Our target is holo-[acyl-carrier-protein] synthase from a Marinimicrobia bacterium.

Here is its sequence: MKPESNKVGTDIVEVSRIRQLANEHGERFYRHVYTEAEVKWCQGRAVPAMHLAGRFAAKEAVKKALLASGEENIPLSGIEIIRQEGCPPEVSLHLDLIRPYHCQVSISHTDSLATAVAIVAPQ

And here is the 65-residue minibinder we start from: NAELIAVNATIDALLFGLLDMPLPEDAESEEGRKRNLEADKYYYRELDEAFDLLEKVEAAIAAAQ

Modelled complex:
Amino acid sequence: MKPESNKVGTDIVEVSRIRQLANEHGERFYRHVYTEAEVKWCQGRAVPAMHLAGRFAAKEAVKKALLASGEENIPLSGIEIIRQEGCPPEVSLHLDLIRPYHCQVSISHTDSLATAVAIVAPQ
Amino acid sequence: NAELIAVNATIDALLFGLLDMPLPEDAESEEGRKRNLEADKYYYRELDEAFDLLEKVEAAIAAAQ
């Protein structure tokens, strides 16, 4: 019997907050929150802050679900959001976790807001 | 390294707190806008200090290797 159930997390992020953090802290902010691949992908978009906000919301959603699963010490840069053309975003975890997880995430944005929902399932 | 874990957790908490704050332009009064701006100043000052500390901790770890 599996004693653990799936956990859900959600987050909403103001795009202007992400833009402001990027302007004020630049590389320090990027290195702390994102992987190099994530930054390169987002900066290649027409509105980088919108996509950076989406990744931030997704990472926070996943983090909340992992914390609810009993995990601790979850740096955001260890939660990688991977996007291939024409595919939904995928999650790759680079973390020292108690157990392995399968993570699913969905992201939406407007010009001003990004939101994400995550489902985290123990394997 | 316990120091590295702690400072990263501090930065994460500050980022979460900042992103949870209302935008200054969303305030319905001048006094609300000023309060939101003061909260912004707090988070950005604390973030700057926390990033400075992170860089010192990272440099110390690198020097020990």
């Amino acid at each position: 019997m599996k004693p653990e159930s799936n956990k859900v997390g959600t987050d909403i992020v103001e795009v202007s907050r992400i833009r402001q953090l990027a302007n004020e802290h630049g590389e320090r902010f990027y290195r702390h929150v994102y992987t190099e691949a994530e930054v390169k992908w987002c900066q290649g978009r027409a509105v980088p802050a919108m996509h950076l906000a989406g990744r931030f919301a997704a990472k926070e959603a996943v983090k909340k679900a992992l914390l609810a699963s009993g995990e601790e010490n979850i740096p955001l840069s260890g939660i990688e959001i991977i996007r291939q053309e024409g595919c939904p975003p995928e999650v790759s975890l680079h973390l020292d976790l108690i157990r392995p997880y399968h993570c699913q995430v969905s992201i939406s944005h407007t010009d001003s807001l990004a939101t994400a929902v995550a489902i985290v399932a123990p394997q | 390294n316990a120091e590295l874990i702690a400072v990263n957790a501090t930065i994460d908490a500050l980022l979460f707190g900042l992103l949870d704050m209302p935008l200054p332009e969303d305030a319905e009064s001048e006094e609300g806008r000023k309060r939101n701006l003061e909260a912004d100043k707090y988070y950005y000052r604390e973030l700057d200090e926390a990033f400075d500390l992170l860089e010192k901790v990272e440099a110390a770890i690198a020097a020990a290797q």

Every structure and every effect on binding that follows is computed, not measured.

## Variant 1: M21→S

Let's begin in the binder's loop with M21→S, which is predicted to diminish binding. The backbone of M21 hydrogen-bonds to the target's R17, whereas serine only grazes that residue. Binder L23 also loses its contact with target E14 and R17, and binder N8 its hydrogen bond to target H32. Serine has the same backbone as methionine, so perhaps the larger, nonpolar side chain helps position the loop. We stay with the starting design.

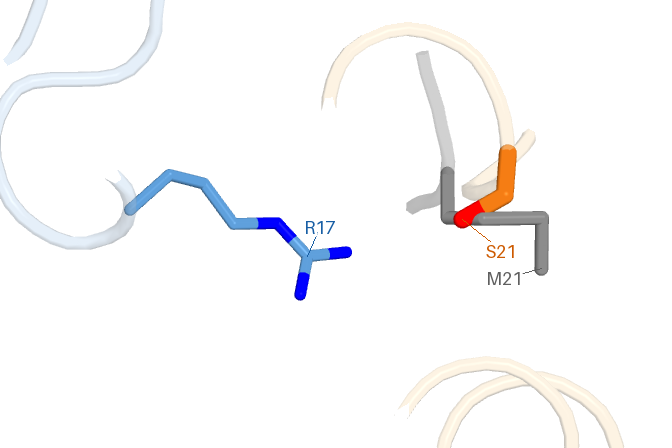
M21→S is shown beside target R17, with the old side chain in gray, the new one in orange and the target in blue. In every panel, a dashed line is a polar contact in that particular model; the text counts only contacts that most of the models share.

## Variant 2: D12→S + M21→Y + E55→D

Together, D12→S + M21→Y + E55→D are predicted to diminish binding sharply. In the first helix, binder D12 hydrogen-bonds to target H32 and forms a salt bridge with K63. In the second, binder E55 pairs with target R28. Both get shorter side chains, while the loop gains a bulky ring. The variant cannot be placed reliably on the target, and we can't separate the effects of its mutations.

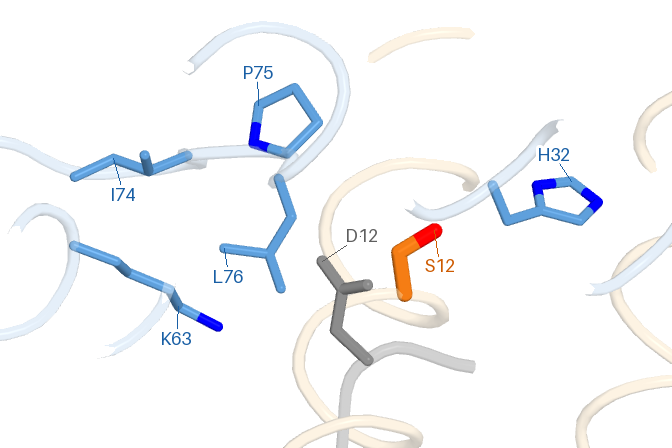
D12→S is shown with target H32, K63 and I74 through L76.

## Variant 3: L18→G + P24→G + Y44→N

Next comes L18→G + P24→G + Y44→N, and predicted binding diminishes. Binder L18, in the first helix, lies against target R17 and L21; the loop's P24 brushes R17; and Y44, in the second helix, covers target Q20, L21 and E24. No trustworthy model of the new complex emerges. Smaller side chains may cover too little surface, and the glycines may loosen the backbone.

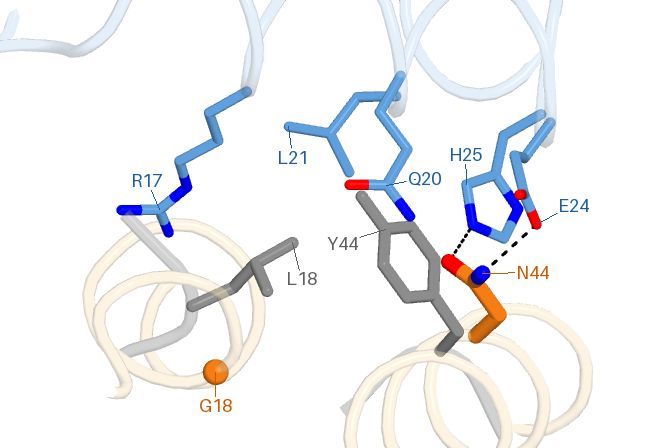
Y44→N and L18→G appear among target R17, Q20, L21, E24 and H25.

## Variant 4: P22→S

On its own, P22→S is predicted to diminish binding. This proline in the binder's loop hydrogen-bonds to target R17 through its backbone. Serine could do that in principle, but the variant's placement is uncertain. My inference is that proline's rigid ring holds the backbone in a shape that suits the arginine.

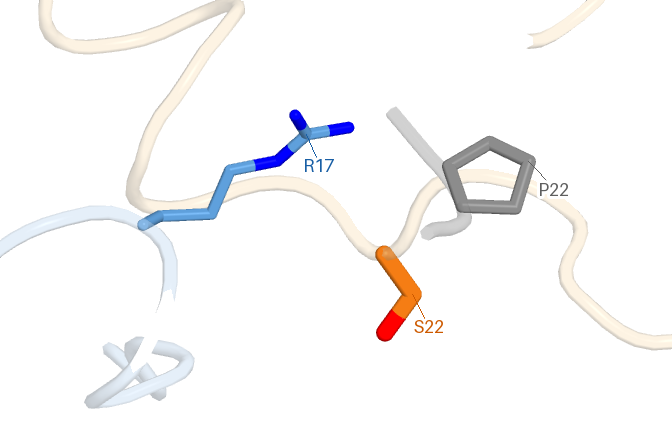
P22→S is shown near target R17, with the variant overlaid on the earlier design's pose.

## Variant 5: D12→V

What about D12→V? It is predicted to diminish binding greatly, and it leaves no dependable bound structure. Valine has neither the charge to pair with target K63 nor a side-chain oxygen to hydrogen-bond with target H32, and it is less comfortable in many helices. With nothing else changed, we have good evidence that the binder's aspartate matters.

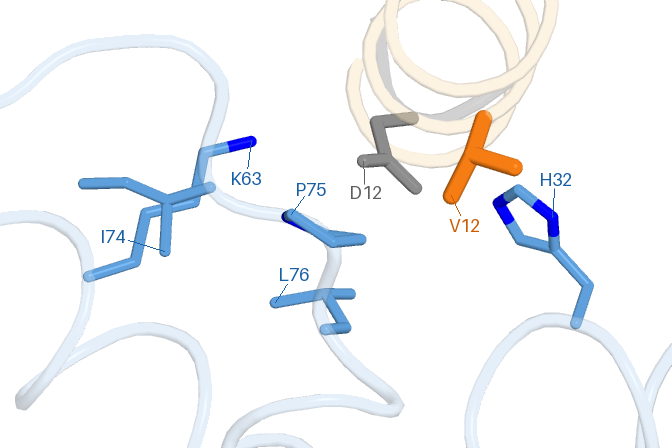
D12→V is superimposed on the earlier pose, near target H32 and K63.

## Variant 6: Y44→H

Still working from the starting design, we try Y44→H, which is predicted to boost binding greatly. The tyrosine hydrogen-bonds to target Q20 and rests against Q20, L21 and E24. Histidine keeps all of that and also touches and hydrogen-bonds to target H25. Along the same helix, binder L47 now meets H25, although binder F51 loses contact with target F29.

A compact ring that can donate or accept hydrogen bonds seems to suit this polar patch. This becomes the best design so far.

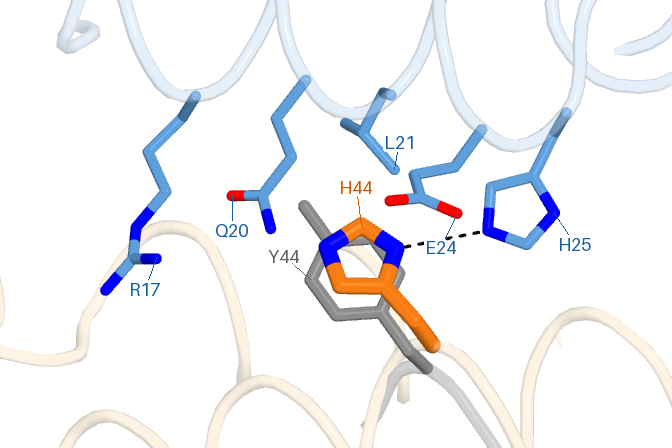
Y44→H is shown with target R17, Q20, L21, E24 and H25.

## Variant 7: L23→Y + F51→L + E55→F

Adding L23→Y + F51→L + E55→F greatly diminishes predicted binding. In the best design so far, the loop's L23 lies against target E14 and R17, while binder F51 sits among target H25, R28 and H32, and binder E55 pairs with R28. Losing the ring at 51 and the charge at 55 could both be costly, but there is no reliable new structure in which to check.

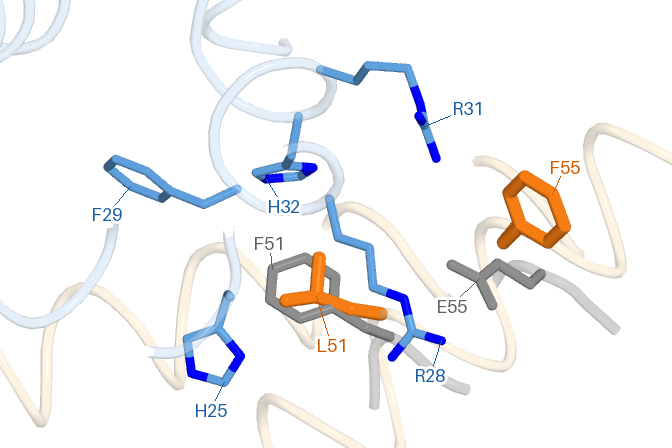
F51→L and E55→F appear with target H25, R28, F29, R31 and H32.

## Variant 8: A9→R + F16→R + L18→F

Now we move to the first helix, where A9→R + F16→R + L18→F is predicted to boost binding. In the best design so far, neither A9 nor F16 touches the target consistently. The new R9 hydrogen-bonds to target N73, and R16 forms salt bridges with target D11 and E60. F18 keeps leucine's contacts with target R17 and L21 and extends to Q20.

Elsewhere, binder D26 is no longer close to the like-charged target E14, while hydrogen bonds from binder M21 to target R17 and from binder H44 to target Q20 disappear. Better charge matching and broader packing plausibly outweigh those losses, though no single mutation can take the credit. We carry all three forward.

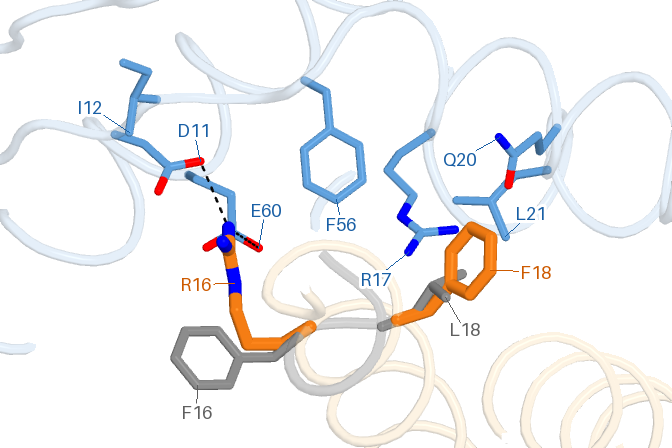
L18→F and F16→R are shown with target residues including D11, R17, Q20, L21 and E60.

## Variant 9: L23→E + F51→L + E55→S

With L23→E + F51→L + E55→S, predicted binding diminishes steeply, and the binder's position becomes uncertain. The loop leucine that touches target R17 turns into an acid, which target E14 might repel. Serine cannot replace the salt bridge to target R28. Notice that F51→L recurs from variant 7, again mixed with other mutations.

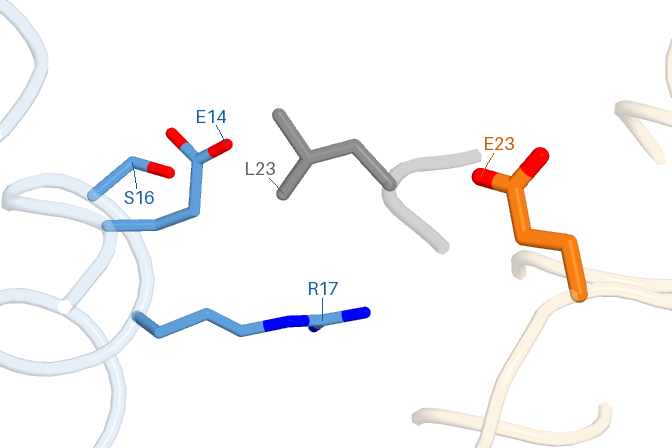
L23→E is laid over the earlier pose, beside target E14, S16 and R17.

## Variant 10: R9→E + F18→L + L37→K

The combination R9→E + F18→L + L37→K is predicted to diminish binding. Glutamate at 9 loses the hydrogen bond to target N73, and leucine at 18 no longer reaches target Q20. Position 37, in the binder's second helix, makes no lasting contact either way. Binder M21 and H44 regain their hydrogen bonds to target R17 and Q20, but that apparently doesn't compensate. We keep R9, F18 and L37.

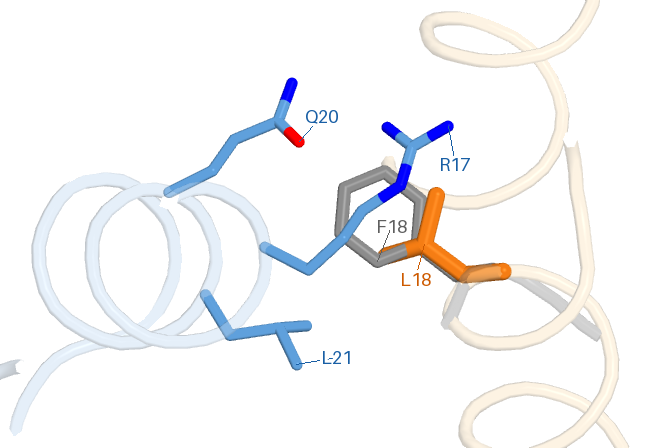
F18→L is shown against target R17, Q20 and L21.

## Variant 11: N36→I

In the second helix, N36→I is predicted to boost binding. The asparagine has no persistent contact with the target, and isoleucine only skims target R17. Meanwhile, binder F18 loses its backbone hydrogen bond to that arginine. These contacts don't explain the gain. With I36, this is now the best design so far.

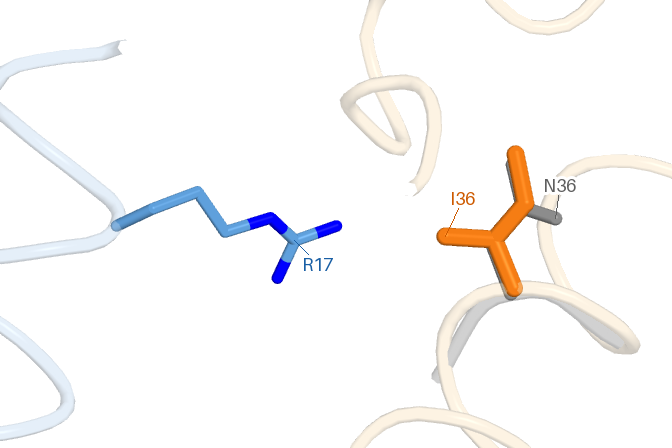
N36→I is shown with target R17.

## Variant 12: F51→D

F51→D is predicted to diminish binding by a wide margin. The binder's phenylalanine offers a broad face to target H25, R28 and H32, and with aspartate there is no convincing bound arrangement. You might expect an acid to suit the nearby arginine, but charge appears to be a poor substitute for the ring's packing.

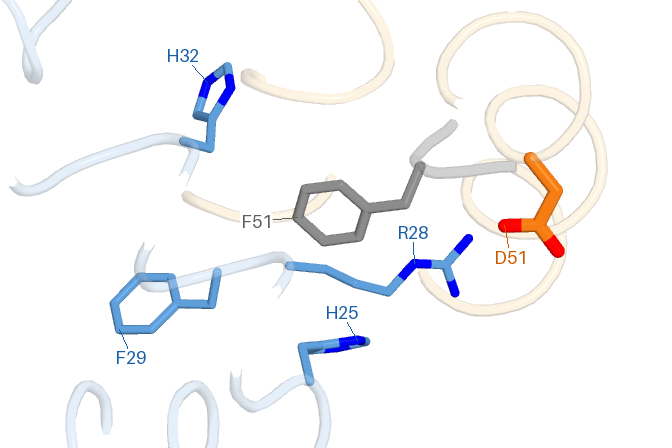
F51→D is overlaid on the earlier pose, among target H25, R28, F29 and H32.

## Variant 13: L15→F + F18→L + D40→W

Take L15→F + F18→L + D40→W, and predicted binding diminishes greatly. Binder L15, in the first helix, rests on target L21 and F29; phenylalanine there also reaches H32 and V33. In the second helix, W40 trades the salt bridge with target R17 for packing and a hydrogen bond with target Q20, which binder position 18 stops touching.

Backbone hydrogen bonds to R17 return, but binder R9, L19 and M21 lose, respectively, the bond to target N73 and packing against target I18 and R17. The bulky newcomers may shift the binder, so that local gains cost contacts elsewhere.

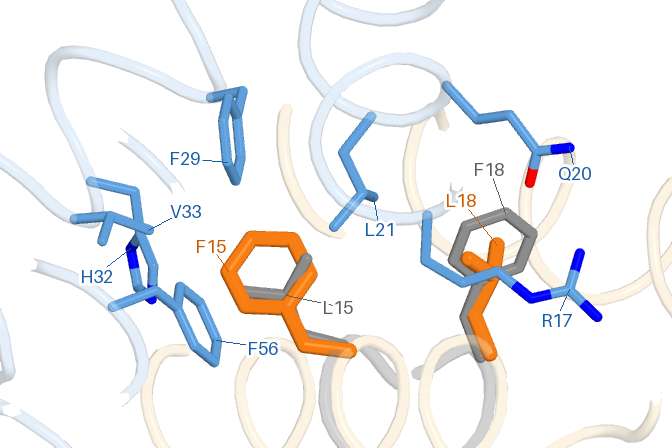
L15→F and F18→L appear with target residues including R17, Q20, L21, F29, H32 and V33.

## Variant 14: D40→Q

D40→Q leaves predicted binding essentially unchanged. The salt bridge to target R17 gives way to a hydrogen bond and packing against the same residue, and the backbones of binder F18 and M21 bond to it again. So a negative charge seems optional here when other polar contacts take over. With no clear gain, D40 stays.

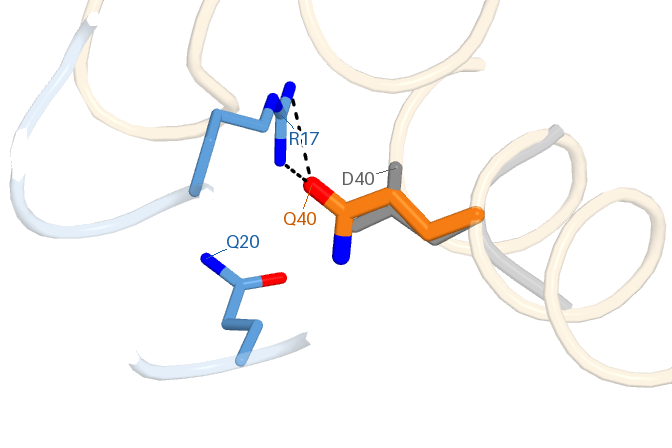
D40→Q is shown beside target R17 and Q20.

## Variant 15: L15→P

Back in the first helix, L15→P is predicted to diminish binding severely. Leucine supplies a nonpolar surface for target L21 and F29, and the proline variant has no credible placement. Proline lacks the backbone NH that a helix uses for hydrogen bonding, so it probably distorts the helix as well as removing that surface.

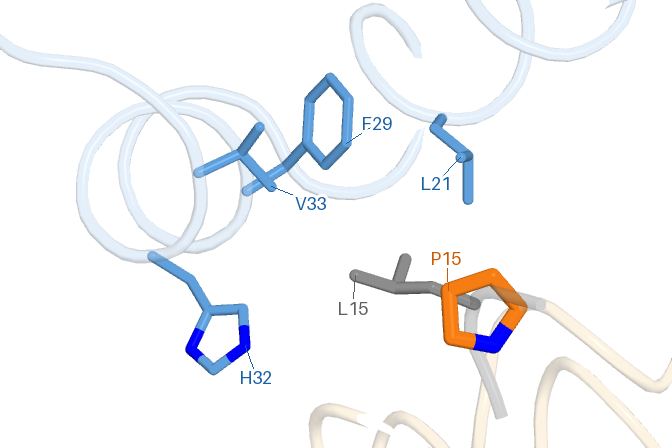
L15→P is superimposed on the earlier pose, with target L21, F29, H32 and V33.

## Variant 16: M21→L

Returning to the loop, M21→L makes little difference to predicted binding. Methionine now lies against target R17, and leucine does the same. Set beside the serine in variant 1, this suggests that a medium-sized nonpolar side chain is what counts. We retain M21.

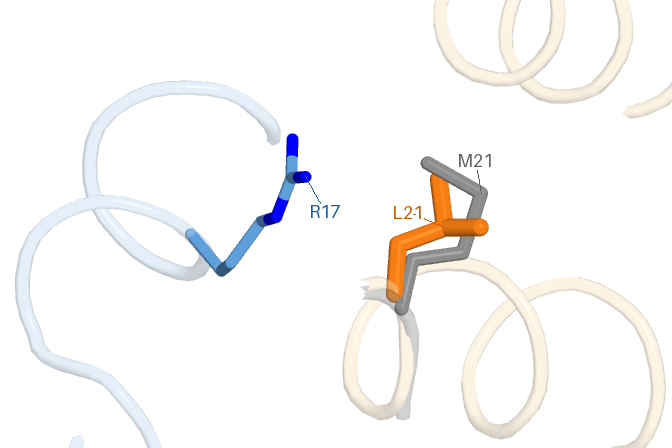
M21→L is shown next to target R17.

## Variant 17: I36→Q + D48→G + F51→P

I36→Q + D48→G + F51→P, all in the second helix, are predicted to diminish binding greatly. We give up the isoleucine from variant 11, the aspartate that bonds to target H25 and R28, and the ring at 51. Glycine and proline also tend to destabilize helices. The modelled complex is too uncertain to tell us which loss dominates.

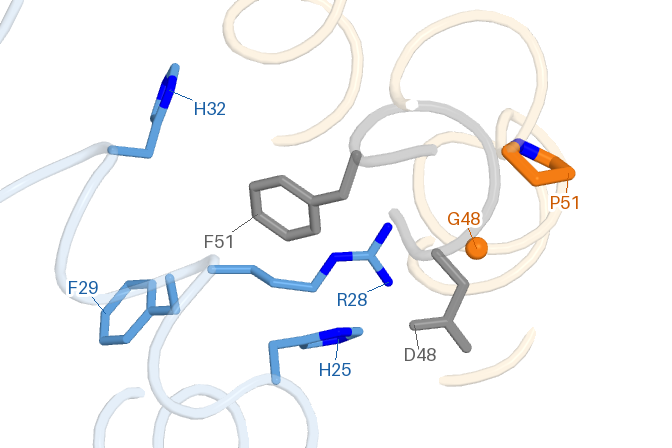
F51→P and D48→G are laid onto the earlier pose, near target H25, R28, F29 and H32.

## Variant 18: F51→I

And F51→I? Predicted binding diminishes sharply. Isoleucine still touches target R28 but misses H25 and H32. Binder L47 also loses target H25, and binder L19 loses target I18 and L21, although binder F18 recovers its backbone bond to target R17. Being nonpolar is apparently not enough at 51; the ring's reach and flat shape seem to help seat both helices.

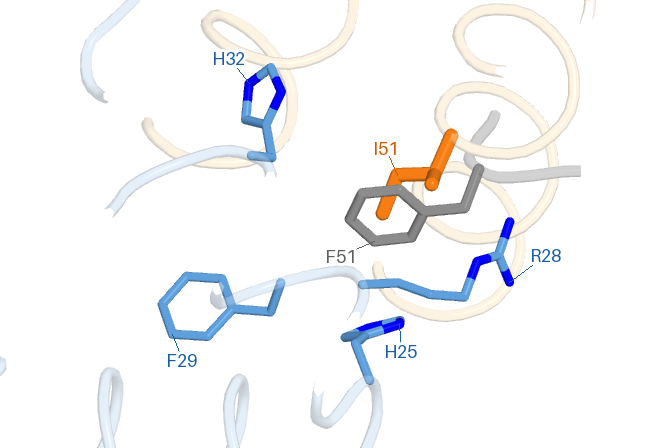
F51→I is shown among target H25, R28, F29 and H32.

## Variant 19: D48→N

With D48→N, predicted binding holds about level. The binder's aspartate hydrogen-bonds to target H25 and pairs with R28, but it also sits near the target's negatively charged E24. Asparagine keeps the hydrogen bond and drops both the attraction and the repulsion, which may roughly cancel. D48 stays.

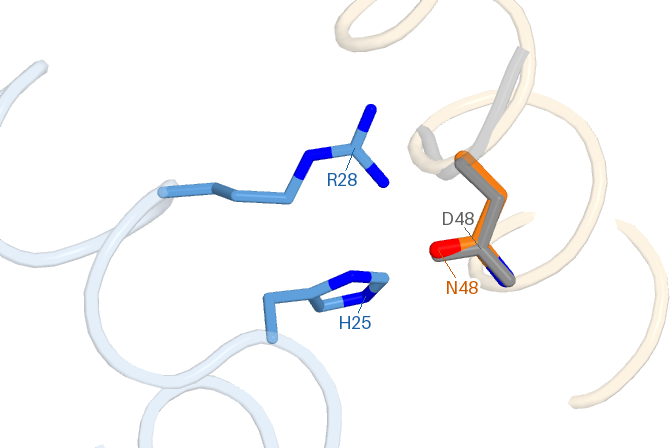
D48→N is shown with target H25 and R28.

## What this target wants

The best design overall is variant 11, which carries A9→R + F16→R + L18→F + N36→I + Y44→H. Together, these are predicted to boost binding greatly over the start, with a confidently modelled interface.

Here is its sequence: NAELIAVNRTIDALLRGFLDMPLPEDAESEEGRKRILEADKYYHRELDEAFDLLEKVEAAIAAAQ

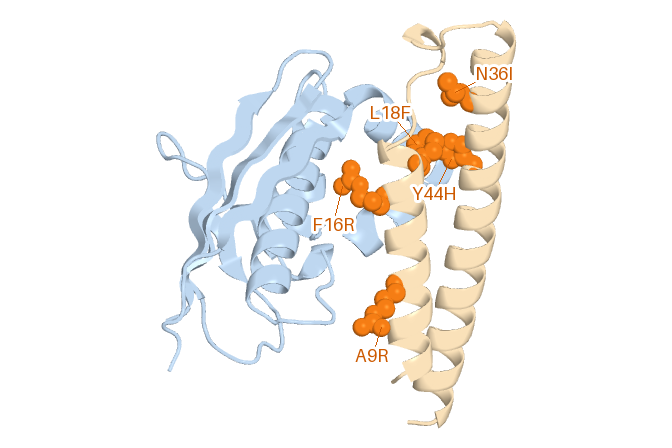
The whole final complex shows the target in pale blue and the binder in pale orange, with side chains that differ from the start as orange spheres.

So what do the predictions favor? On the binder's first helix, they favor aspartate at 12, facing target H32 and K63, with leucines at 15 and 19 covering the nonpolar patch of target I18, L21, F29 and F56. Arginines at 9 and 16 and phenylalanine at 18 are favored as a group, reaching target N73, the acidic D11 and E60, and Q20.

Around target R17, the predictions favor proline at binder position 22, methionine or leucine at 21, and aspartate or glutamine at 40. Isoleucine at 36 helps too, for reasons that remain unclear.

Farther along the second helix, the strongest preferences are histidine at 44, bonding to target H25, and phenylalanine at 51, spanning target H25, R28 and H32. Binder acids at 48, 52, 55 and 58 complement target R28 and R31, though neutral asparagine serves about as well at 48.

Finally, the predictions argue against putting proline into these helices, swapping the acid at 12 for a nonpolar residue, or removing the ring at 51. They also caution against adding bulk just to touch more of the target, since a bigger side chain may cost contacts elsewhere.